# Stepwise redesign of a nanobody against a putative metal-sulfur cluster biosynthetic enzyme

Target, a Methanopyri protein of the MinD N-terminal domain family, possibly a single domain: MPSEEEVLKELKKVKDPHTGLDIVSMRLVEEVNADEENIEVVVRPTNPFCPSALMIVEQVKATLESAFEGVNVDVKLVGHVLTEEEE

Starting nanobody: QVQLQESGGGLVQAGGSLRLSCAASGTSSSNPPAGWYRQAPGKEREFVAAIKSSGRTDYADSVKGRFTISRDNAKNTVYLQMNSLKPEDTAVYYCAVLEVSRDTGTYYFYWGQGTQVTVSS

Computed backbone of the complex, before any changes:
């Protein structure tokens, strides 16, 4: 069963290509929820226009799917220009 | 699955105009949030313009007043009209689309392969 601690450890493998720092150290991971069936990660970029945010979301999903087989991985991006802000 | 195909790039003289198209297929929504980014050689990919489901738009400061993002929901196509082009606009232009599953709220991000825009002085 994945724990939030185990998820965060895996997320340290995900680097922001601009800075070279992992996204956990950069405090881009706003929320982690994990149980036996699901992992949900919420990412908030420091720059709402940053194209790296889209790449980071994809890398987070791929990294966690590889590390935790059989678990659904949902990655949400908040505070980005492409995300819905209202309604 | 979702596929994005950019077109409309090319070589143009400074002061000229181009219209980029991004044809989307396989989307579950007819008006997903979409945007354009660009990447010049040796530089990072940067934001150009976005259009949200509501129709609201955002632009990078460097292109405001010159570029217009729009879309045709019947054709599932997003456009970038680029006027008053400058050599600094030379880049590969990529479209991006955000899909949100209504059932789960899961976000899916898709990129096109890019189209080259070259503006000569």
């Amino acid at each position: 069963m994945p724990s939030e601690e185990e998820v965060l450890k895996e997320l340290k493998k995900v680097k922001d290509p601009h800075t070279g720092l992992d996204i956990v150290s950069m405090r881009l991971v706003e929320e982690v929820n994990a149980d036996e069936e699901n992992i949900e990660v919420v990412v908030r970029p420091t720059n709402p226009f940053c194209p790296s945010a889209l790449m980071i979301v994809e890398q987070v999903k791929a990294t966690l799917e590889s590390a935790f087989e059989g678990v659904n991985v949902d990655v949400k991006l908040v505070g980005h220009v492409l995300t819905e802000e209202e309604e | 699955q979702v596929q994005l195909q950019e077109s409309g790039g090319g070589l143009v003289q400074a002061g000229g105009s181009l219209r980029l198209s991004c044809a989307a297929s396989g989307t579950s929504s007819s008006n997903p949030p979409a945007g354009w980014y660009r990447q010049a050689p040796g530089k990072e990919r940067e934001f150009v313009a976005a259009i949200k489901s509501s129709g609201r738009t955002d632009y990078a400061d460097s292109v405001k007043g010159r570029f217009t993002i729009s879309r045709d929901n019947a054709k599932n196509t997003v456009y970038l009209q680029m006027n008053s082009l400058k050599p600094e606009d030379t880049a590969v232009y990529y479209c991006a689309v955000l899909e949100v599953s209504r059932d789960t709220g899961t976000y899916y991000f898709y990129w096109g392969q890019g189209t080259q825009v070259t503006v000569s002085s």

The target site comprised helical residues P51, L54, V57, E58 and K61, the strand N72–L77, and loop residues H18, F49, C50 and H80–E85. All structures and binding outcomes were computed, not measured. Numbering is sequential along each chain, not by an antibody scheme. Every replacement was made in the nanobody and compared with the parent, the best design up to that point.

## 1. A50L and L98I

A50 (CDR2) and L98 (CDR3) had no assignable contacts, because the starting nanobody could not be reliably placed on the target. The variant underperformed in silico and was dropped. Its placement was also uncertain, leaving the decline unexplained.

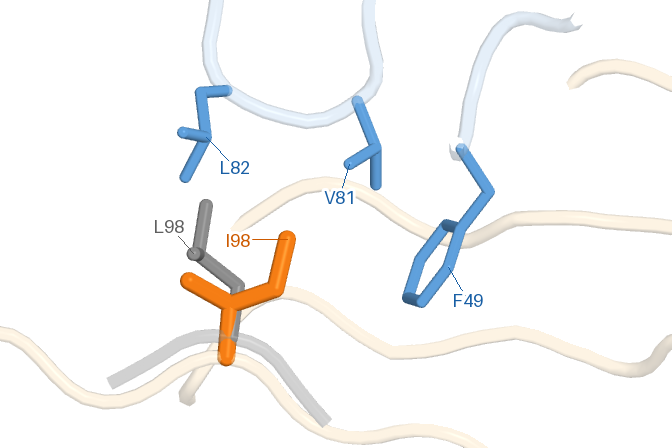
L98I near target F49, V81 and L82, with the parent overlaid on the variant's pose (old side chain gray, new orange, target residues blue). Throughout, dashed lines are the polar contacts of just the one model drawn; only those that persist from model to model count as bonds in the text.

## 2. G35E and F109M

G35 (CDR1) and F109 (CDR3) likewise lacked known partners. Predicted binding weakened, and the parent stayed. No dependable pose emerged to show why.

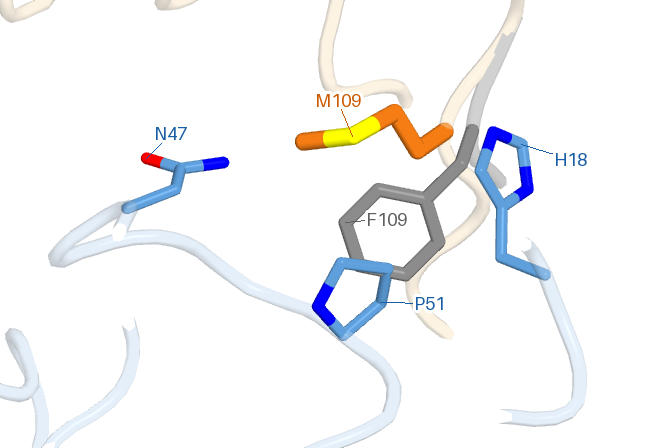
F109M near target H18, N47 and P51, with the parent overlaid on the variant's pose.

## 3. P33D and F109M

F109M was next combined with an aspartate at CDR1 residue P33, whose contacts were also unknown. This pair underperformed in silico and was discarded. The complex remained too uncertain to interpret.

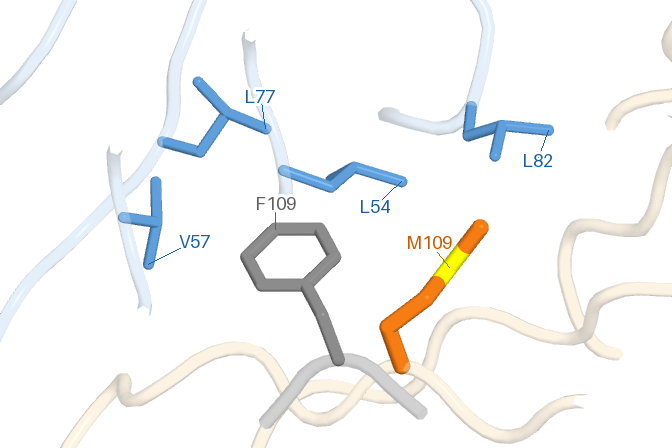
F109M with target L54, V57, L77 and L82.

## 4. D58N and G105A

Neither D58 (CDR2) nor G105 (CDR3) had defined contacts. Predicted binding was essentially unchanged, so the parent was kept. Removing a charge and adding a methyl group left the pose unresolved.

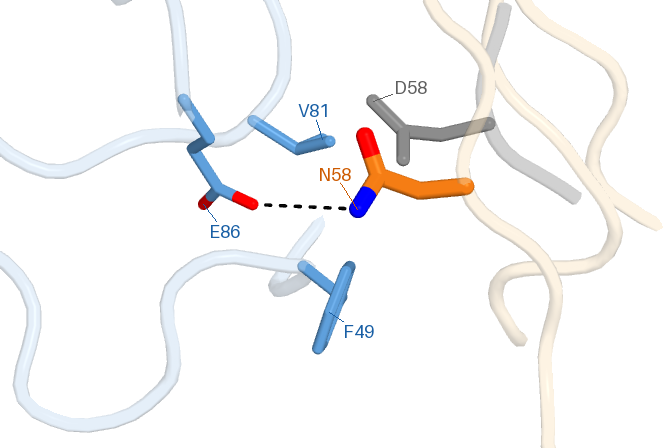
D58N with target F49, V81 and E86.

## 5. Y107D and Y108N

Adjacent CDR3 tyrosines, without established partners, became smaller polar residues. The modelled interface improved, and the variant became the parent. A pose was now discernible, with D107 grazing target V57 and V75 and N108 making no consistent contact. Shedding aromatic bulk may have let CDR3 approach the target strand, though neither replacement was tested alone.

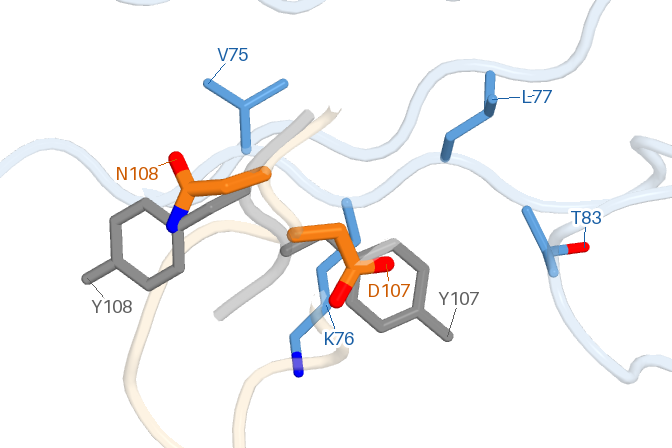
Y107D and Y108N with target V75, K76, L77 and T83.

## 6. P33Q and G105L

P33 rested against target L82, while G105 brushed target D74 and K76. The variant was predicted to bind far more weakly and was rejected. The pose became unreliable, perhaps because glutamine suited the nonpolar contact poorly or leucine crowded the strand.

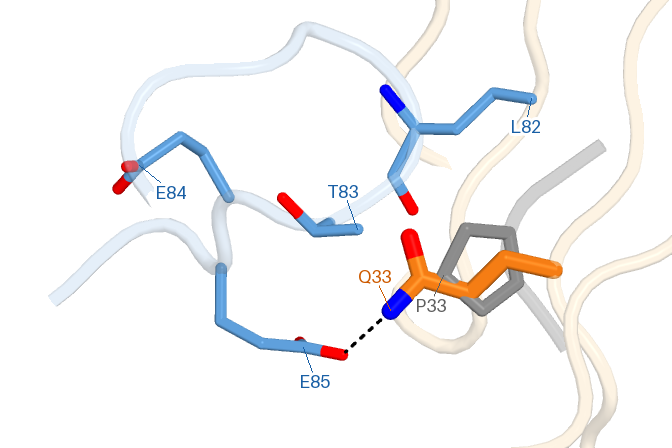
P33Q with target L82, T83, E84 and E85.

## 7. G35H and S54V

G35 lightly touched target L82, and S54 (CDR2) had no stable partner. The modelled interface deteriorated sharply, and the parent stood. No credible pose remained. Position 35 may have had little room for a side chain, although S54V could have contributed.

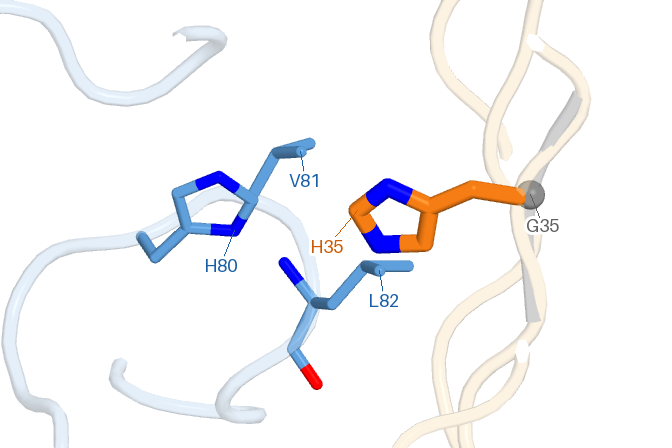
G35H near target H80, V81 and L82, with the variant overlaid on the parent's pose.

## 8. D58G and F109M

D58 lay against target V81, and F109 covered target L54, V57 and L77. Predicted binding was weaker, so neither replacement was kept. The variant lost its defined placement, plausibly because glycine removed the V81 contact and flexible methionine matched the hydrophobic patch less well than a ring.

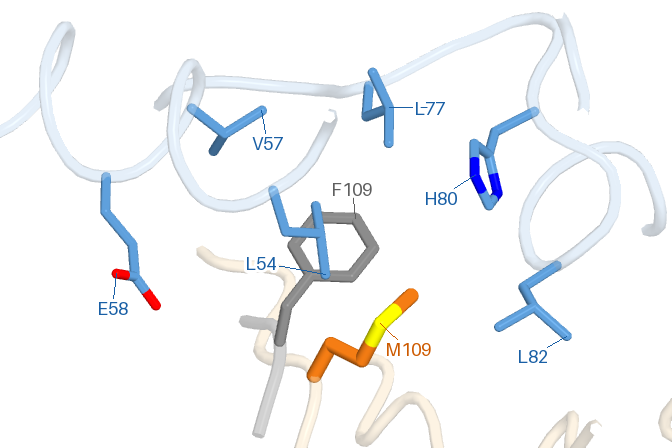
F109M with target L54, V57, E58, L77, H80 and L82.

## 9. P33V and T104K

P33 contacted target L82, and T104 (CDR3) only skimmed target D74. The variant performed about equally in silico and was not adopted. V33 kept L82 and reached target E84, while K104 formed no salt bridge with D74. Nanobody A50 and K52 lost their packing against target V81, possibly offsetting any gain.

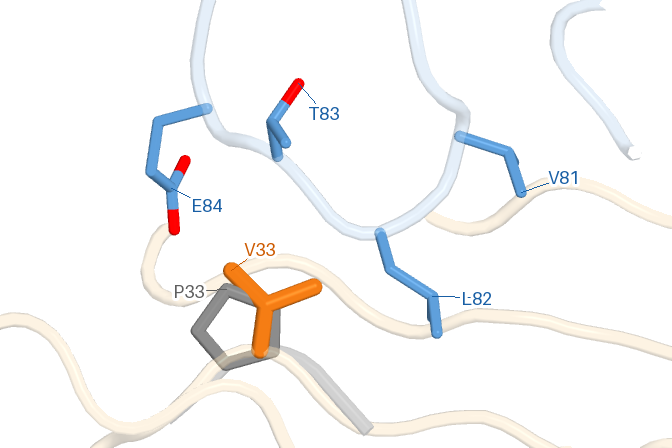
P33V with target V81, L82, T83 and E84.

## 10. A50W and D103W

A50 sat against target V81, whereas D103 (CDR3) had no persistent contact. Predicted binding fell steeply, and the variant was discarded. It could not be placed reliably. Tryptophan was probably too large for the space at position 50, though D103W was not assessed separately.

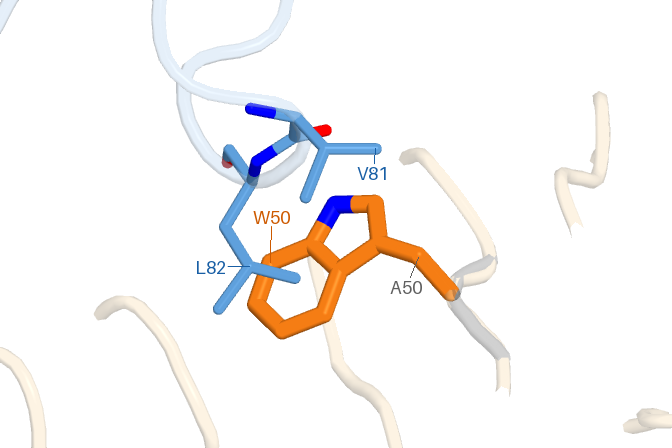
A50W near target V81 and L82, with the variant overlaid on the parent's pose.

## 11. A34I and K52Q

A34 (CDR1) made marginal contact with target L82, and K52 (CDR2) lay along target V81 and E84. The modelled interface deteriorated, leaving the parent in place. The pose turned uncertain, perhaps through added bulk at position 34 or loss of positive charge beside the target's acidic tail.

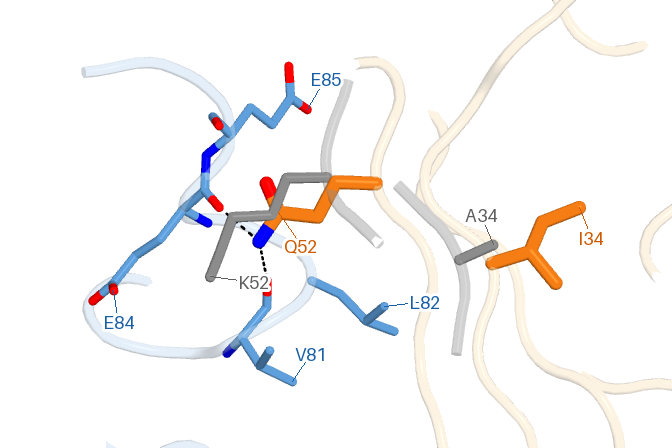
K52Q and A34I with target V81, L82, E84 and E85.

## 12. S54A and T106S

S54 had no stable partner. T106 (CDR3) packed against and hydrogen-bonded to target K61, and also bonded to the target V75 backbone. The variant outperformed the parent in silico and succeeded it.

A54 remained unengaged. S106 kept the V75 bond and exchanged K61 for a hydrogen bond to target D74, while nanobody D107 gained one to the target L77 backbone. Losing threonine's methyl group may have seated CDR3 better along the strand, although its effect was not isolated.

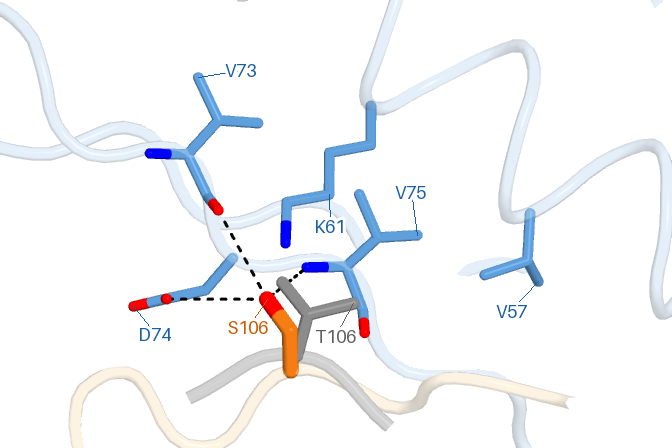
T106S with target V57, K61, V73, D74 and V75.

## 13. K52H and S106F

K52 contacted target V81 and E84, and S106 hydrogen-bonded to target D74 and V75. Much weaker binding was predicted, and both replacements were dropped. No trustworthy pose survived. Phenylalanine lacks serine's hydroxyl, and histidine lacks lysine's reach and dependable charge, so either could have been responsible.

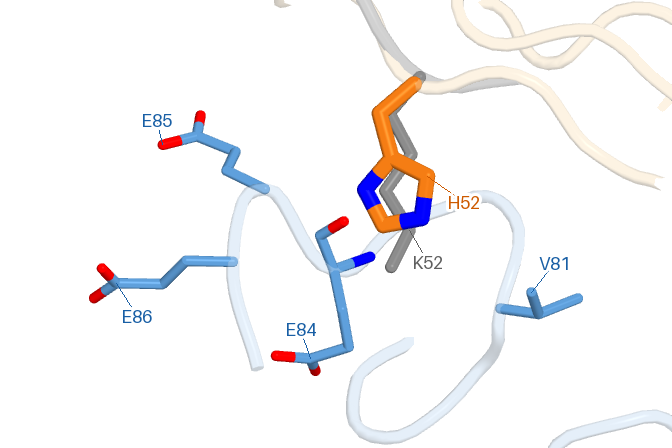
K52H near target V81, E84, E85 and E86, with the variant overlaid on the parent's pose.

## 14. D58F and F109I

D58 adjoined target V81, while F109 spanned target L54, V57, L77, L82 and T83. The variant underperformed badly in silico and was set aside. Its placement was unresolved, suggesting that hydrophobicity alone was insufficient without the right shape.

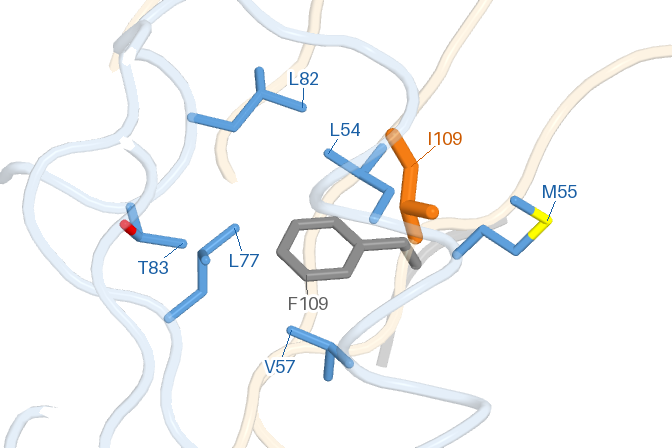
F109I near target L54, V57, L77 and L82, with the variant overlaid on the parent's pose.

## 15. P33Y and G35S

Both original residues faced target L82, P33 closely and G35 marginally. The modelled interface deteriorated severely, so the parent was retained. The pose was lost, consistent with crowding around L82 by either enlarged residue.

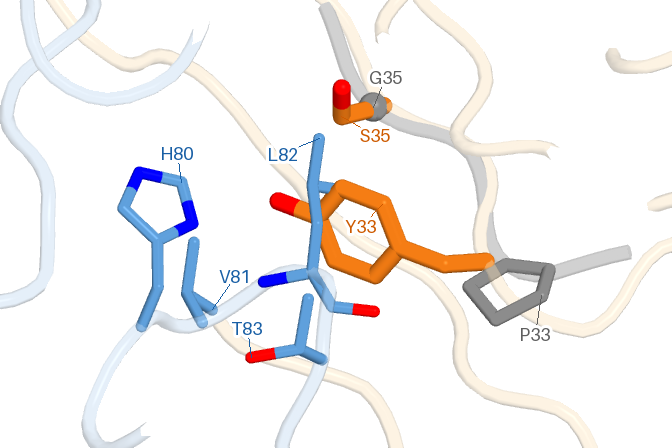
P33Y and G35S near target H80, V81, L82 and T83, with the variant overlaid on the parent's pose.

## 16. A54S and D58N

This variant restored serine at the unengaged position 54 and replaced D58, which lay against target V81. It was predicted to bind more tightly and became the parent.

S54 now hydrogen-bonded to target E85, and N58 kept the V81 contact. Nanobody K52 lost its packing against V81 but bonded to the target E86 backbone. An added donor and reduced negative charge plausibly suited the acidic tail. D58N had made no evident difference alongside G105A in variant 4, so any benefit may have depended on an established pose.

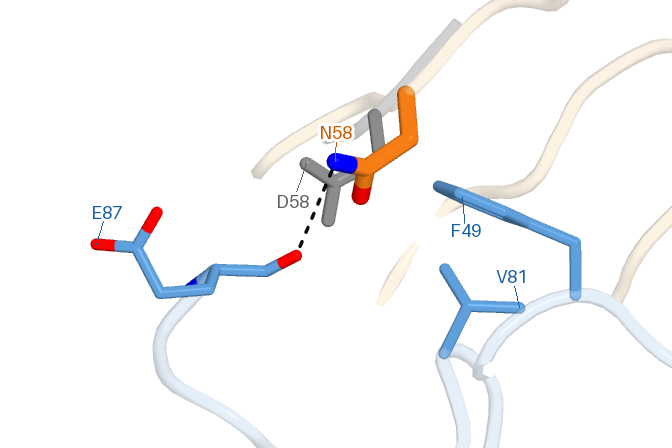
D58N with target F49, V81 and E87.

## 17. D107M and F109Y

D107 packed against target K76 and hydrogen-bonded to target K61 and V75 through its backbone, and to the target L77 backbone through its side chain. F109 covered target L54, V57, L77, L82 and T83. Predicted binding dropped greatly, and the variant was rejected.

M107 touched K76, L77 and T83 without those hydrogen bonds, and Y109 lost L82 and T83. Nanobody K52 and S106 also lost their bonds to the target E86 and V75 backbones. Nonpolar contact apparently could not substitute for the polar network, and tyrosine's hydroxyl may have fitted the patch poorly.

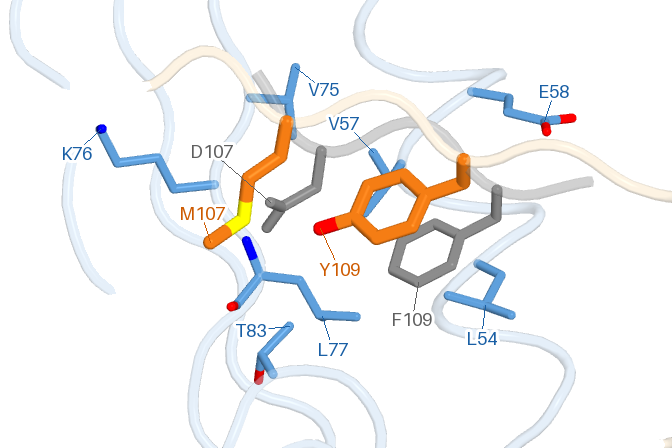
F109Y and D107M with target L54, V57, V75, K76, L77 and T83.

## 18. A50S and L98S

A50 rested against target V81, and L98 against target T83. The modelled interface improved, and both serines were carried forward.

S50 kept V81, and S98 hydrogen-bonded to the target L82 backbone. Nanobody P33 gained packing with target T83 and E84, as did framework Y37 with L82. Nanobody R45 lost target P51, and K52 lost E84. A smaller, polar residue at position 98 may have let the target loop settle closer, though A50S could have shared in the gain.

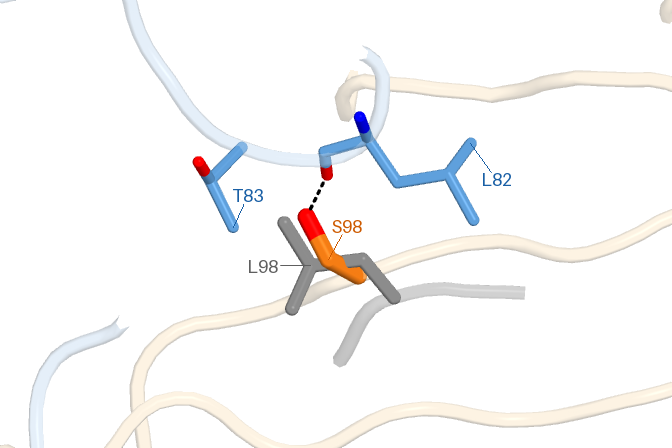
L98S with target L82 and T83.

## The resulting design and what the target favored

Variant 18 was the best overall, with a confidently modelled interface that far outperformed the start in silico. It carried A50S, D58N, L98S, T106S, Y107D and Y108N.

Final nanobody: QVQLQESGGGLVQAGGSLRLSCAASGTSSSNPPAGWYRQAPGKEREFVASIKSSGRTNYADSVKGRFTISRDNAKNTVYLQMNSLKPEDTAVYYCAVSEVSRDTGSDNFYWGQGTQVTVSS

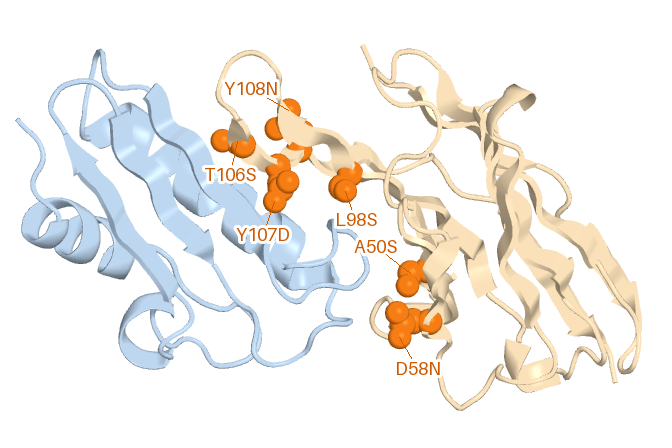
The final complex, with the target pale blue, the nanobody pale orange and side chains differing from the start as orange spheres.

The predictions favored compact polar residues in CDR3, where nanobody S106, D107 and N108 hydrogen-bonded to the target's V73–L77 strand or to K61. Beside them, the hydrophobic patch of target L54, V57 and L77 appeared to suit phenylalanine at position 109. Framework Y37, F47 and W111, never varied, extended the aromatic packing over target F49, P51, L54, V81 and L82.

Around target V81–T83, the models favored small nanobody residues: P33, G35, S50, N58 and S98. For the acidic tail they favored donors and positive charge, with nanobody S53 bonding to target E84, S54 bonding to E85, K52 lying along E85 and R56 forming a salt bridge with it.

The predictions argued against bulky side chains at nanobody positions 33, 35, 50, 58 and 106, and against replacing K52, D107 or F109. Because replacements were always paired, these preferences for individual positions remain inferences.